Side-chain substitutions in a nanobody against a cyanobacterial calcium-binding protein

The target is a calcium-binding protein from Cyanophyceae, possibly a single domain of it, and the binder is a 126-residue nanobody. Structures and binding changes alike come from computational prediction of each mutant's interface, not from measurement.

Target sequence: MGEDRITDFDIERDIILINRTTFTAIDSGDSFENVFATVTSNNDAATEDAVIVYNTDNGNLFYNQNGSDAGLGSGGVFVTLDNAPVVDADNFSFVG

Starting nanobody: QVQLQESGGGLVQAGGSLRLSCAASGGTFSPVVVAWFRQAPGKAREFAAGIDLYEGKTDYEDSVKGRFTISRDNAKNTMYLQMNSLKPEDTAVYYCAATLNYGVVRMSDENEYDYWGKGTQVTVSS

Co-folded model of the target and the binder:
Amino acid sequence: MGEDRITDFDIERDIILINRTTFTAIDSGDSFENVFATVTSNNDAATEDAVIVYNTDNGNLFYNQNGSDAGLGSGGVFVTLDNAPVVDADNFSFVG
Amino acid sequence: QVQLQESGGGLVQAGGSLRLSCAASGGTFSPVVVAWFRQAPGKAREFAAGIDLYEGKTDYEDSVKGRFTISRDNAKNTMYLQMNSLKPEDTAVYYCAATLNYGVVRMSDENEYDYWGKGTQVTVSS
């Protein structure tokens, strides 16, 4: 799936399915807590250790392919939740 | 080619229970999300229940929440819909559906699903 824009993400209905064969920085057995972090600016996403980074101000979800290294490696924004909802582990499923 | 087949439909009295089954045949099939939809005569097909097959997250339409339970038996490669406390309003053709797609999924959106069964009739008498 390429870059997507979701205008009406529903925290009660919608699931973000993360395919580990595409998001290869996510290891089998990783927990949500270990792979996910939030930020309030896009610039801060590049300095996060977490593989999935969410900007709570604008709804951008980043793939941080290179983890704790500077920048995002070959990652970047892979989906934007335009309504910037509060999401948690219930809204994600790691598959593959 | 993969085909989905529903079974377990029939006539049941209001207040009763029924268990629908959905099985895949005709090849290797590794869906990510599976769901049940239903269509009453003269009405649009609507979502009833869905489940992701990796972490087991579920969604239910409000009118069936607490009465219907979606599940999968991994040993039999079969999806089920347990329907309790049935009402005449539950009368419909029930379809199972599946997708192999990733990303943001709204289980209630029938456009998410690429594979569909032919349906099984459920009739609830008062």
């Amino acid at each position: 799936m390429g870059e997507d824009r979701i205008t009406d993400f529903d925290i009660e209905r919608d699931i973000i399915l993360i395919n580990r064969t595409t998001f290869t920085a996510i290891d089998s057995g990783d927990s949500f807590e270990n792979v996910f972090a939030t930020v309030t600016s896009n610039n801060d996403a590049a300095t996060e250790d977490a593989v999935i980074v969410y900007n709570t101000d604008n709804g951008n979800l980043f793939y941080n392919q290179n983890g704790s290294d500077a920048g995002l490696g070959s990652g970047g924004v892979f989906v934007t939740l335009d309504n910037a909802p509060v999401v948690d582990a219930d809204n994600f499923s790691f598959v593959g | 080619q993969v085909q989905l087949q529903e079974s377990g439909g029939g006539l049941v009295q209001a207040g009763g229970s029924l268990r629908l089954s959905c099985a895949a045949s005709g090849g290797t099939f590794s869906p990510v999300v599976v769901a049940w939809f239903r269509q009453a005569p003269g009405k649009a097909r609507e979502f009833a229940a869905g489940i992701d097959l990796y972490e087991g997250k579920t969604d239910y339409e409000d009118s069936v929440k607490g009465r219907f339970t979606i599940s999968r038996d991994n040993a039999k490669n079969t999806m089920y819909l347990q329907m309790n406390s049935l009402k005449p309003e539950d009368t419909a053709v029930y379809y199972c559906a599946a997708t192999l797609n990733y990303g943001v999924v709204r289980m209630s959106d029938e456009n998410e699903y690429d594979y569909w069964g032919k349906g099984t009739q459920v009739t609830v008498s008062s």

The site includes the target's strand from Asp14 to Leu17, the preceding loop bearing Asp8, Phe9 and Arg13, and the C-terminal strand from Phe92 to Val95. The nanobody's CDR3 runs alongside the first of these strands, while CDR2 reaches the C-terminal one and Arg13. Both chains are numbered sequentially, without an antibody numbering scheme. All substitutions are in the nanobody, and each mutant is built on and compared with the baseline, the best design so far.

1. G103S adds a side chain to a CDR3 glycine whose backbone hydrogen-bonds to that of the target's Leu17. Predicted binding is greatly reduced, and the mutant has no reliable docked position. Glycine fits tight spaces and adopts backbone angles that other residues resist, and either property may be needed for this pairing.

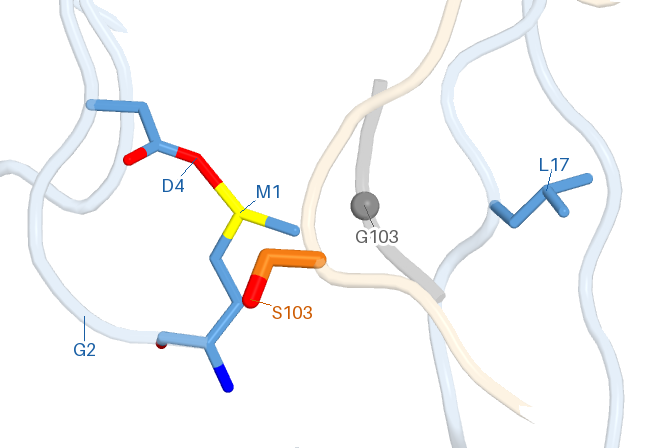
G103S laid onto the earlier design's pose near the target's Met1, Gly2, Asp4 and Leu17, with the old residue gray, the new orange and the target's residues blue. Throughout, dashed lines are the polar contacts of just the one model drawn; the discussion ignores those that don't recur across predictions.

2. E55D shortens a CDR2 glutamate that touches the target's Ser93 and hydrogen-bonds to the Phe94 backbone, while Y102F removes the hydroxyl from a CDR3 tyrosine lying against the target's Asn19 and Val95. Together they sharply reduce predicted binding, leaving the complex uncertain. Aspartate may fall short of Phe94, but the two effects cannot be separated.

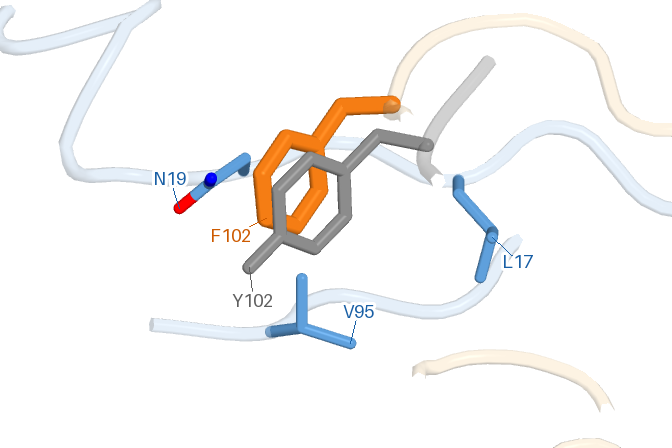
Y102F with the target's Leu17, Asn19 and Val95.

3. N101I replaces a CDR3 asparagine that only grazes the target's Leu17. The result is a large reduction in predicted binding, with no dependable pose. So slight a contact does not explain the loss; perhaps asparagine helps shape the loop.

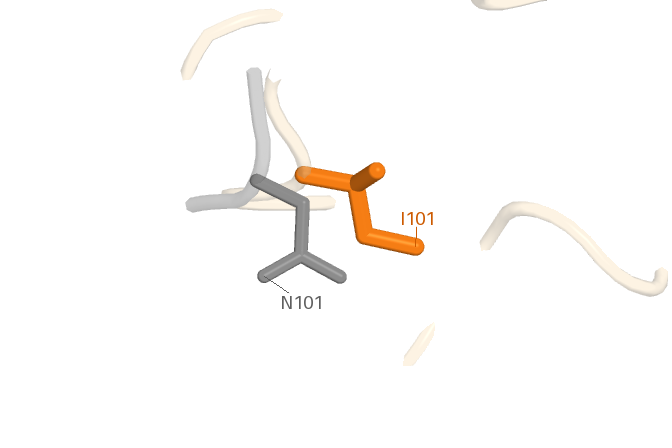
N101I, with no target residue near enough to be drawn.

4. V105I enlarges a CDR3 valine that pairs its backbone with the target's Ile15 and rests against Leu17. Predicted binding is essentially unchanged, and the baseline keeps valine. Isoleucine makes the same contacts. Both residues are β-branched and suit a strand, and the extra carbon apparently adds little.

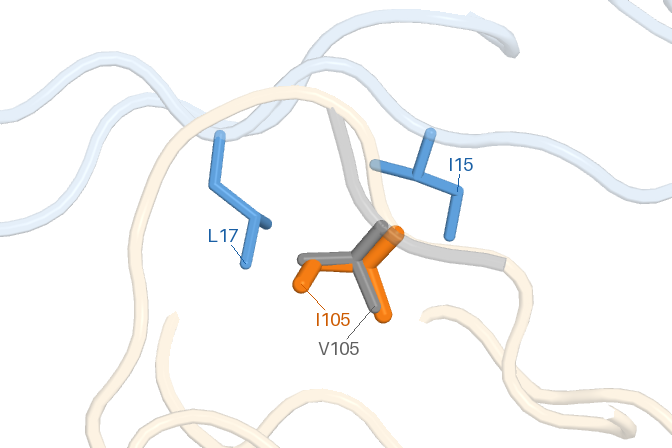
V105I beside the target's Ile15 and Leu17.

5. V105Y puts an aromatic ring in place of the same valine, next to the target's Ile15 and Leu17. Here predicted binding is much reduced, and the nanobody cannot be placed with confidence. A space that accepts valine or isoleucine is probably too small for tyrosine.

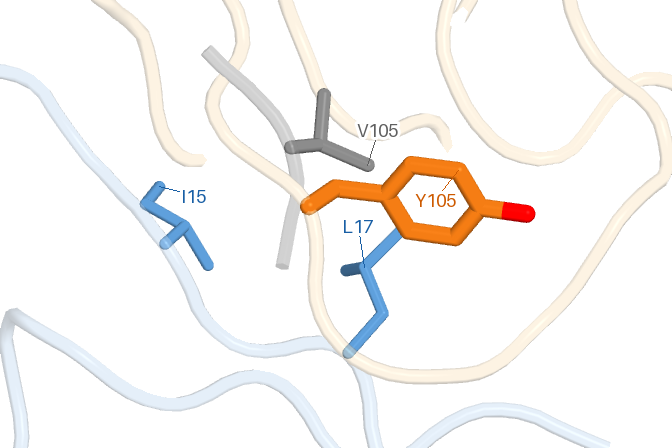
V105Y beside the target's Ile15 and Leu17.

6. D52A removes the CDR2 carboxylate that hydrogen-bonds to the target's Ser93. A steep reduction in predicted binding follows, and no convincing complex emerges. Alanine's methyl group cannot accept a hydrogen bond, which suggests that this polar link matters.

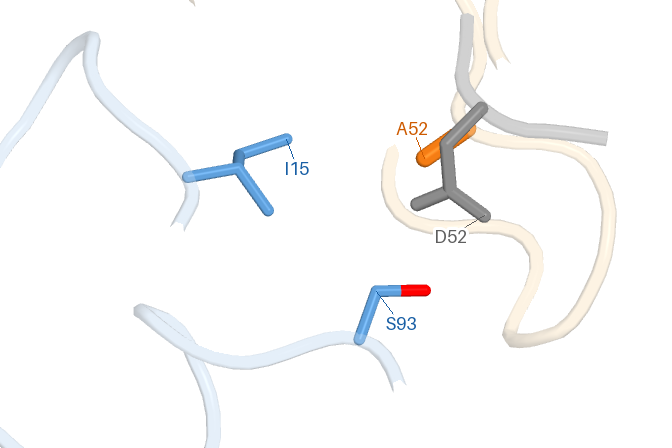
D52A with the target's Ile15 and Ser93.

7. Y102N exchanges the ring lying against the target's Asn19 and Val95 for a small amide. Predicted binding is reduced. Asn102 touches and hydrogen-bonds to Asn19 but does not reach Val95, while the nanobody's Val32 and Tyr54 gain contacts with Val95 and Gly96, respectively. These gains seem not to make up for the ring in this setting.

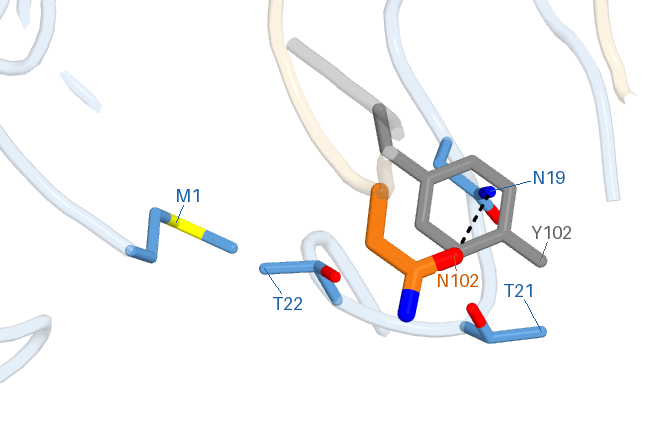
Y102N, with the old binder laid onto the new pose, near the target's Met1, Asn19, Thr21 and Thr22.

8. D59T removes a CDR2 salt bridge to the target's Arg13, and V104P replaces a CDR3 valine nestled against the target's Ile6 and Phe9. The pair greatly reduces predicted binding and yields no trustworthy pose. Either the lost charge or proline's constraint on the strand-like backbone could be responsible.

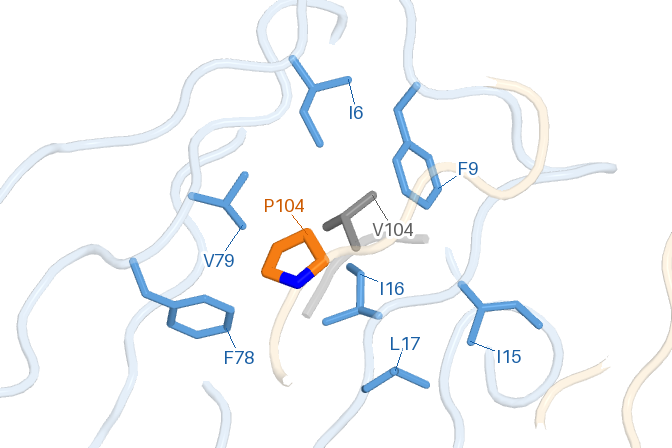
V104P among target residues including Ile6, Phe9, Ile16 and Leu17.

9. V32F enlarges a CDR1 valine that touches the target's Leu17. Predicted binding is improved, and this mutant becomes the baseline. Phe32 reaches the target's Asn19 and Val95. The nanobody's Tyr102 trades Val95 for Leu17 and a hydrogen bond to Thr22, its Tyr54 gains Gly96, and its Arg106 loses a salt bridge to Asp8. The larger ring probably covers the nonpolar surface around Val95 more fully.

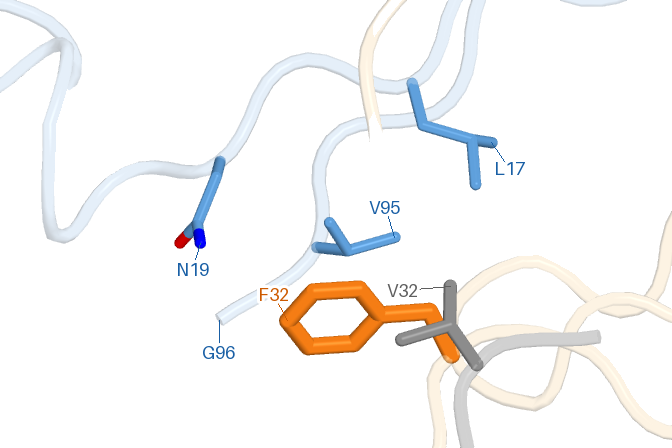
V32F with the target's Leu17, Asn19, Val95 and Gly96.

10. G103I places a branched hydrophobic side chain on the glycine paired with the target's Leu17. With it, predicted binding is heavily reduced and the docking is unreliable. Since both serine and isoleucine are rejected, the likely difficulty is having a side chain here at all.

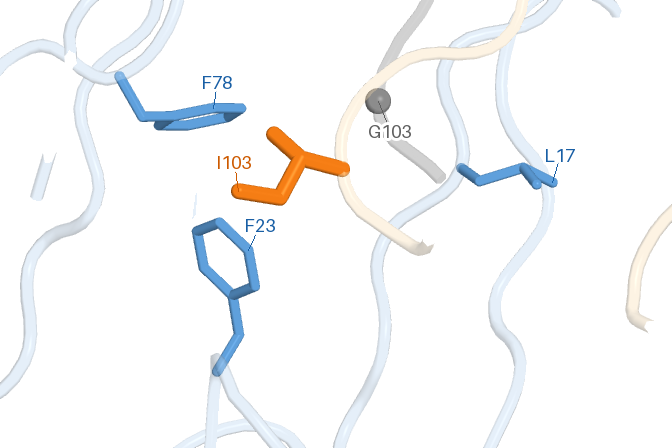
G103I near the target's Leu17, Phe23 and Phe78.

11. D52E adds one methylene to the aspartate that hydrogen-bonds to the target's Ser93. This improves predicted binding, and Glu52 joins Phe32 in the baseline. Glutamate keeps the hydrogen bond and also lies against Ser93 and Ile15, while the nanobody's Lys57 leaves Ile15. The longer chain seems to add packing without sacrificing the polar link.

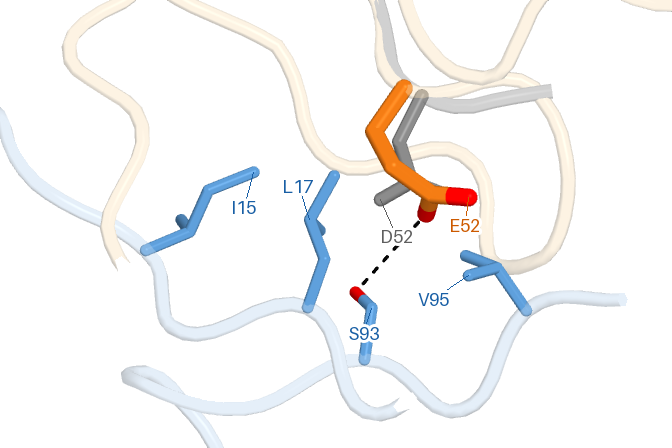
D52E with the target's Ile15, Leu17, Ser93 and Val95.

12. D59I substitutes a hydrophobic residue for the aspartate that touches the target's Arg13 and forms a salt bridge with it. Predicted binding is reduced. Ile59 contacts Glu12 and Arg13, and the nanobody's Glu61 now pairs with that arginine. The nanobody's Lys57 shifts from Ser93 to Ile15 and Ala89, and its Arg106 loses a hydrogen bond to Asp8. The replacement salt bridge apparently compensates incompletely.

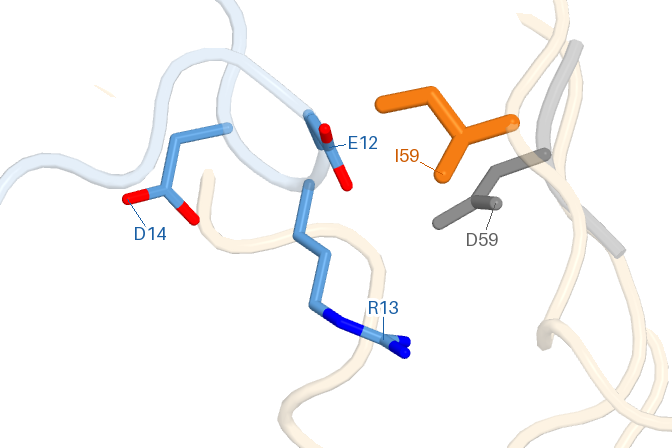
D59I beside the target's Glu12, Arg13 and Asp14.

13. D59G removes the side chain of this same partner of the target's Arg13. The reduction in predicted binding is large. Gly59 hardly reaches Glu12 or Arg13, the nanobody's Lys57 shifts as before, and its Glu52 gains Leu17 while its Tyr54 loses Gly96. Glycine offers neither charge nor packing, which may be why it fares worse than isoleucine.

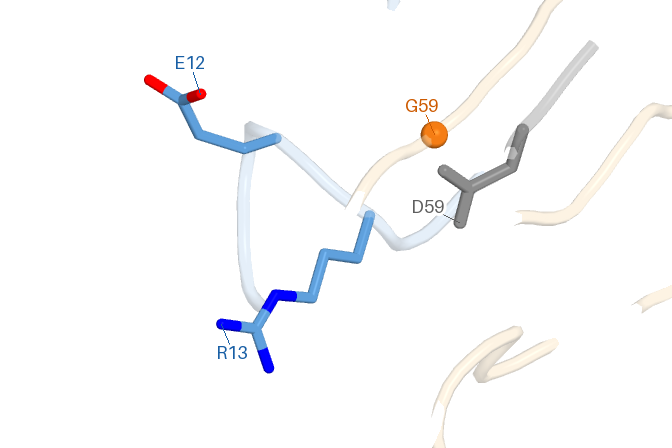
D59G beside the target's Glu12 and Arg13.

14. Y54H alters a CDR2 ring resting on the target's Val95 and Gly96, and Y102G removes the ring now touching the target's Leu17 and Asn19. In combination they reduce predicted binding. His54 stays on Val95 and hydrogen-bonds to the Gly96 backbone, whereas Gly102 only brushes Leu17. The nanobody's Phe32 gains Leu17, and its Lys57 replaces Glu52 against Ile15. Lost contact at position 102 is a plausible cause, though neither substitution is tested alone.

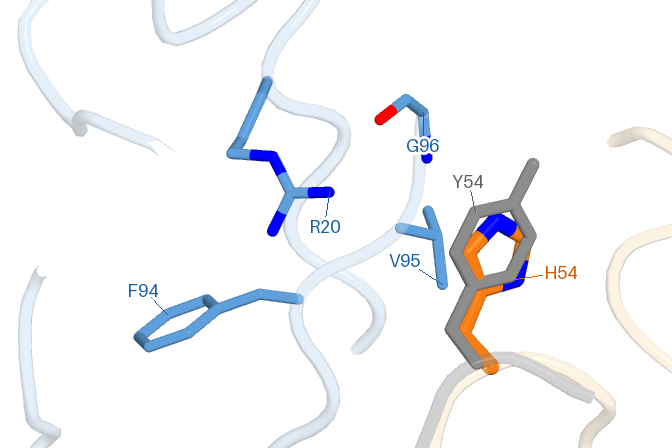
Y54H with the target's Arg20, Phe94, Val95 and Gly96.

15. F32Y adds a hydroxyl to the ring against the target's Asn19 and Val95, and V105Y again replaces the valine next to the target's Ile15 and Leu17. Predicted binding is drastically reduced, with no credible pose. Because V105Y did this alone on an earlier baseline, the mutant reveals little about Tyr32.

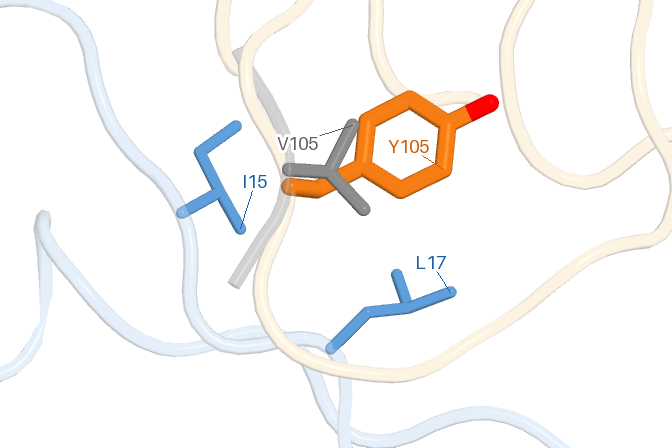
V105Y in the double mutant, with the target's Ile15 and Leu17.

16. Y102D puts a carboxylate in place of the ring on the target's Leu17 and Asn19, while M107Y replaces a CDR3 methionine that scarcely meets the target's Arg13 and Ile15. Predicted binding is improved, and both enter the baseline. Asp102 touches and hydrogen-bonds to Asn19. Tyr107 lies against Ile15 and forms a backbone hydrogen bond with Arg13, extending the strand pairing. The nanobody's Arg106 regains its Asp8 salt bridge, Lys57 trades Ser93 for the Ala89 backbone, and Glu52 leaves Ile15. Asn102 made similar contacts without benefit, so Tyr107 may be the main contributor, but charge and background differ and neither substitution is isolated.

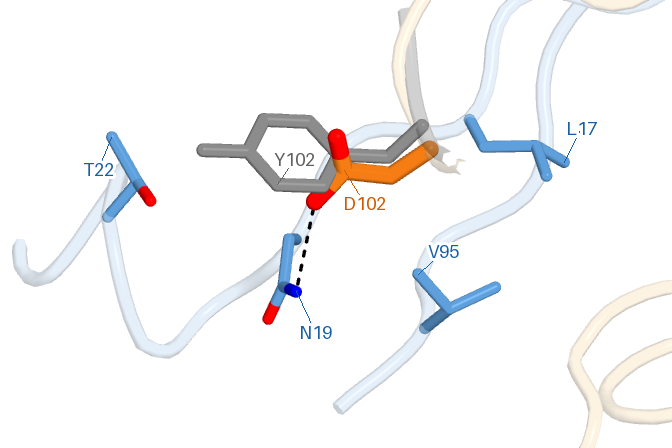
Y102D with the target's Leu17, Asn19, Thr22 and Val95.

17. E52F swaps the glutamate that touches and hydrogen-bonds to the target's Ser93 for an aromatic ring. Predicted binding is strongly reduced. Phe52 settles against Ile15 and Leu17, and the nanobody's Glu55 turns its hydrogen bond from the Phe94 backbone to Ser93. As with alanine, losing the carboxylate seems costly, and hydrophobic contact does not repay it.

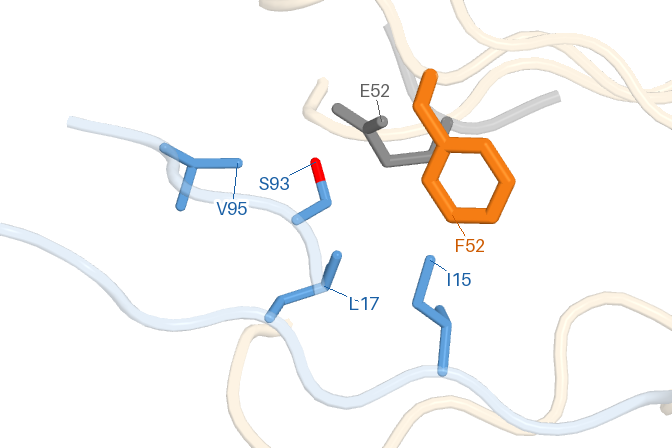
E52F with the target's Ile15, Leu17, Ser93 and Val95.

The best design is mutant 16, which carries V32F, D52E, Y102D and M107Y. Its predicted binding is greatly improved over the starting nanobody, and its interface is modelled with confidence.

Final nanobody: QVQLQESGGGLVQAGGSLRLSCAASGGTFSPFVVAWFRQAPGKAREFAAGIELYEGKTDYEDSVKGRFTISRDNAKNTMYLQMNSLKPEDTAVYYCAATLNDGVVRYSDENEYDYWGKGTQVTVSS

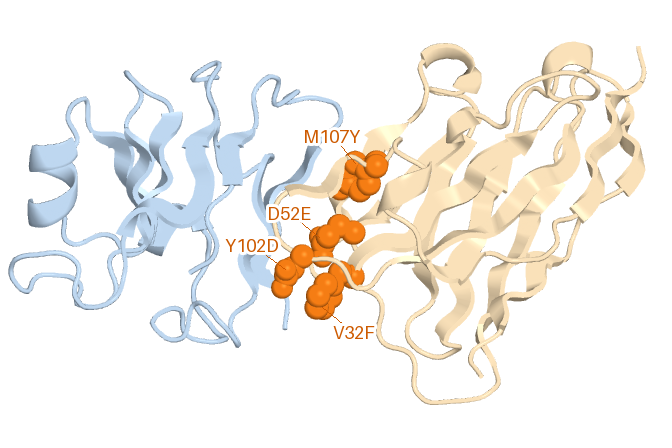
The whole final complex, with the target pale blue, the binder pale orange and the side chains that differ from the start as orange spheres.

Against this target, the predictions favor a CDR3 that pairs with the exposed backbone through Gly103, Val105 and Tyr107, opposite the target's Leu17, Ile15 and Arg13. Position 103 appears to need glycine, and position 105 a compact branched residue such as valine or isoleucine. Between them and just beyond, Val104 meets the target's Ile6 and Phe9, and Arg106 pairs with its Asp8 and Asp14, although neither is varied alone. Asp102, facing the target's Asn19, is supported only together with Tyr107.

Around this core, the predictions favor phenylalanine at position 32, covering the target's Leu17 and Val95, and carboxylates at position 52 for Ser93, preferably glutamate, and at position 59 for Arg13. The nanobody's Tyr54, Glu55 and Lys57 hold the target's C-terminal segment, with their individual importance unresolved. The changes to avoid are a side chain at 103, a bulky ring at 105, isoleucine in place of Asn101, and nonpolar replacement of either acid, even where it brings new contacts.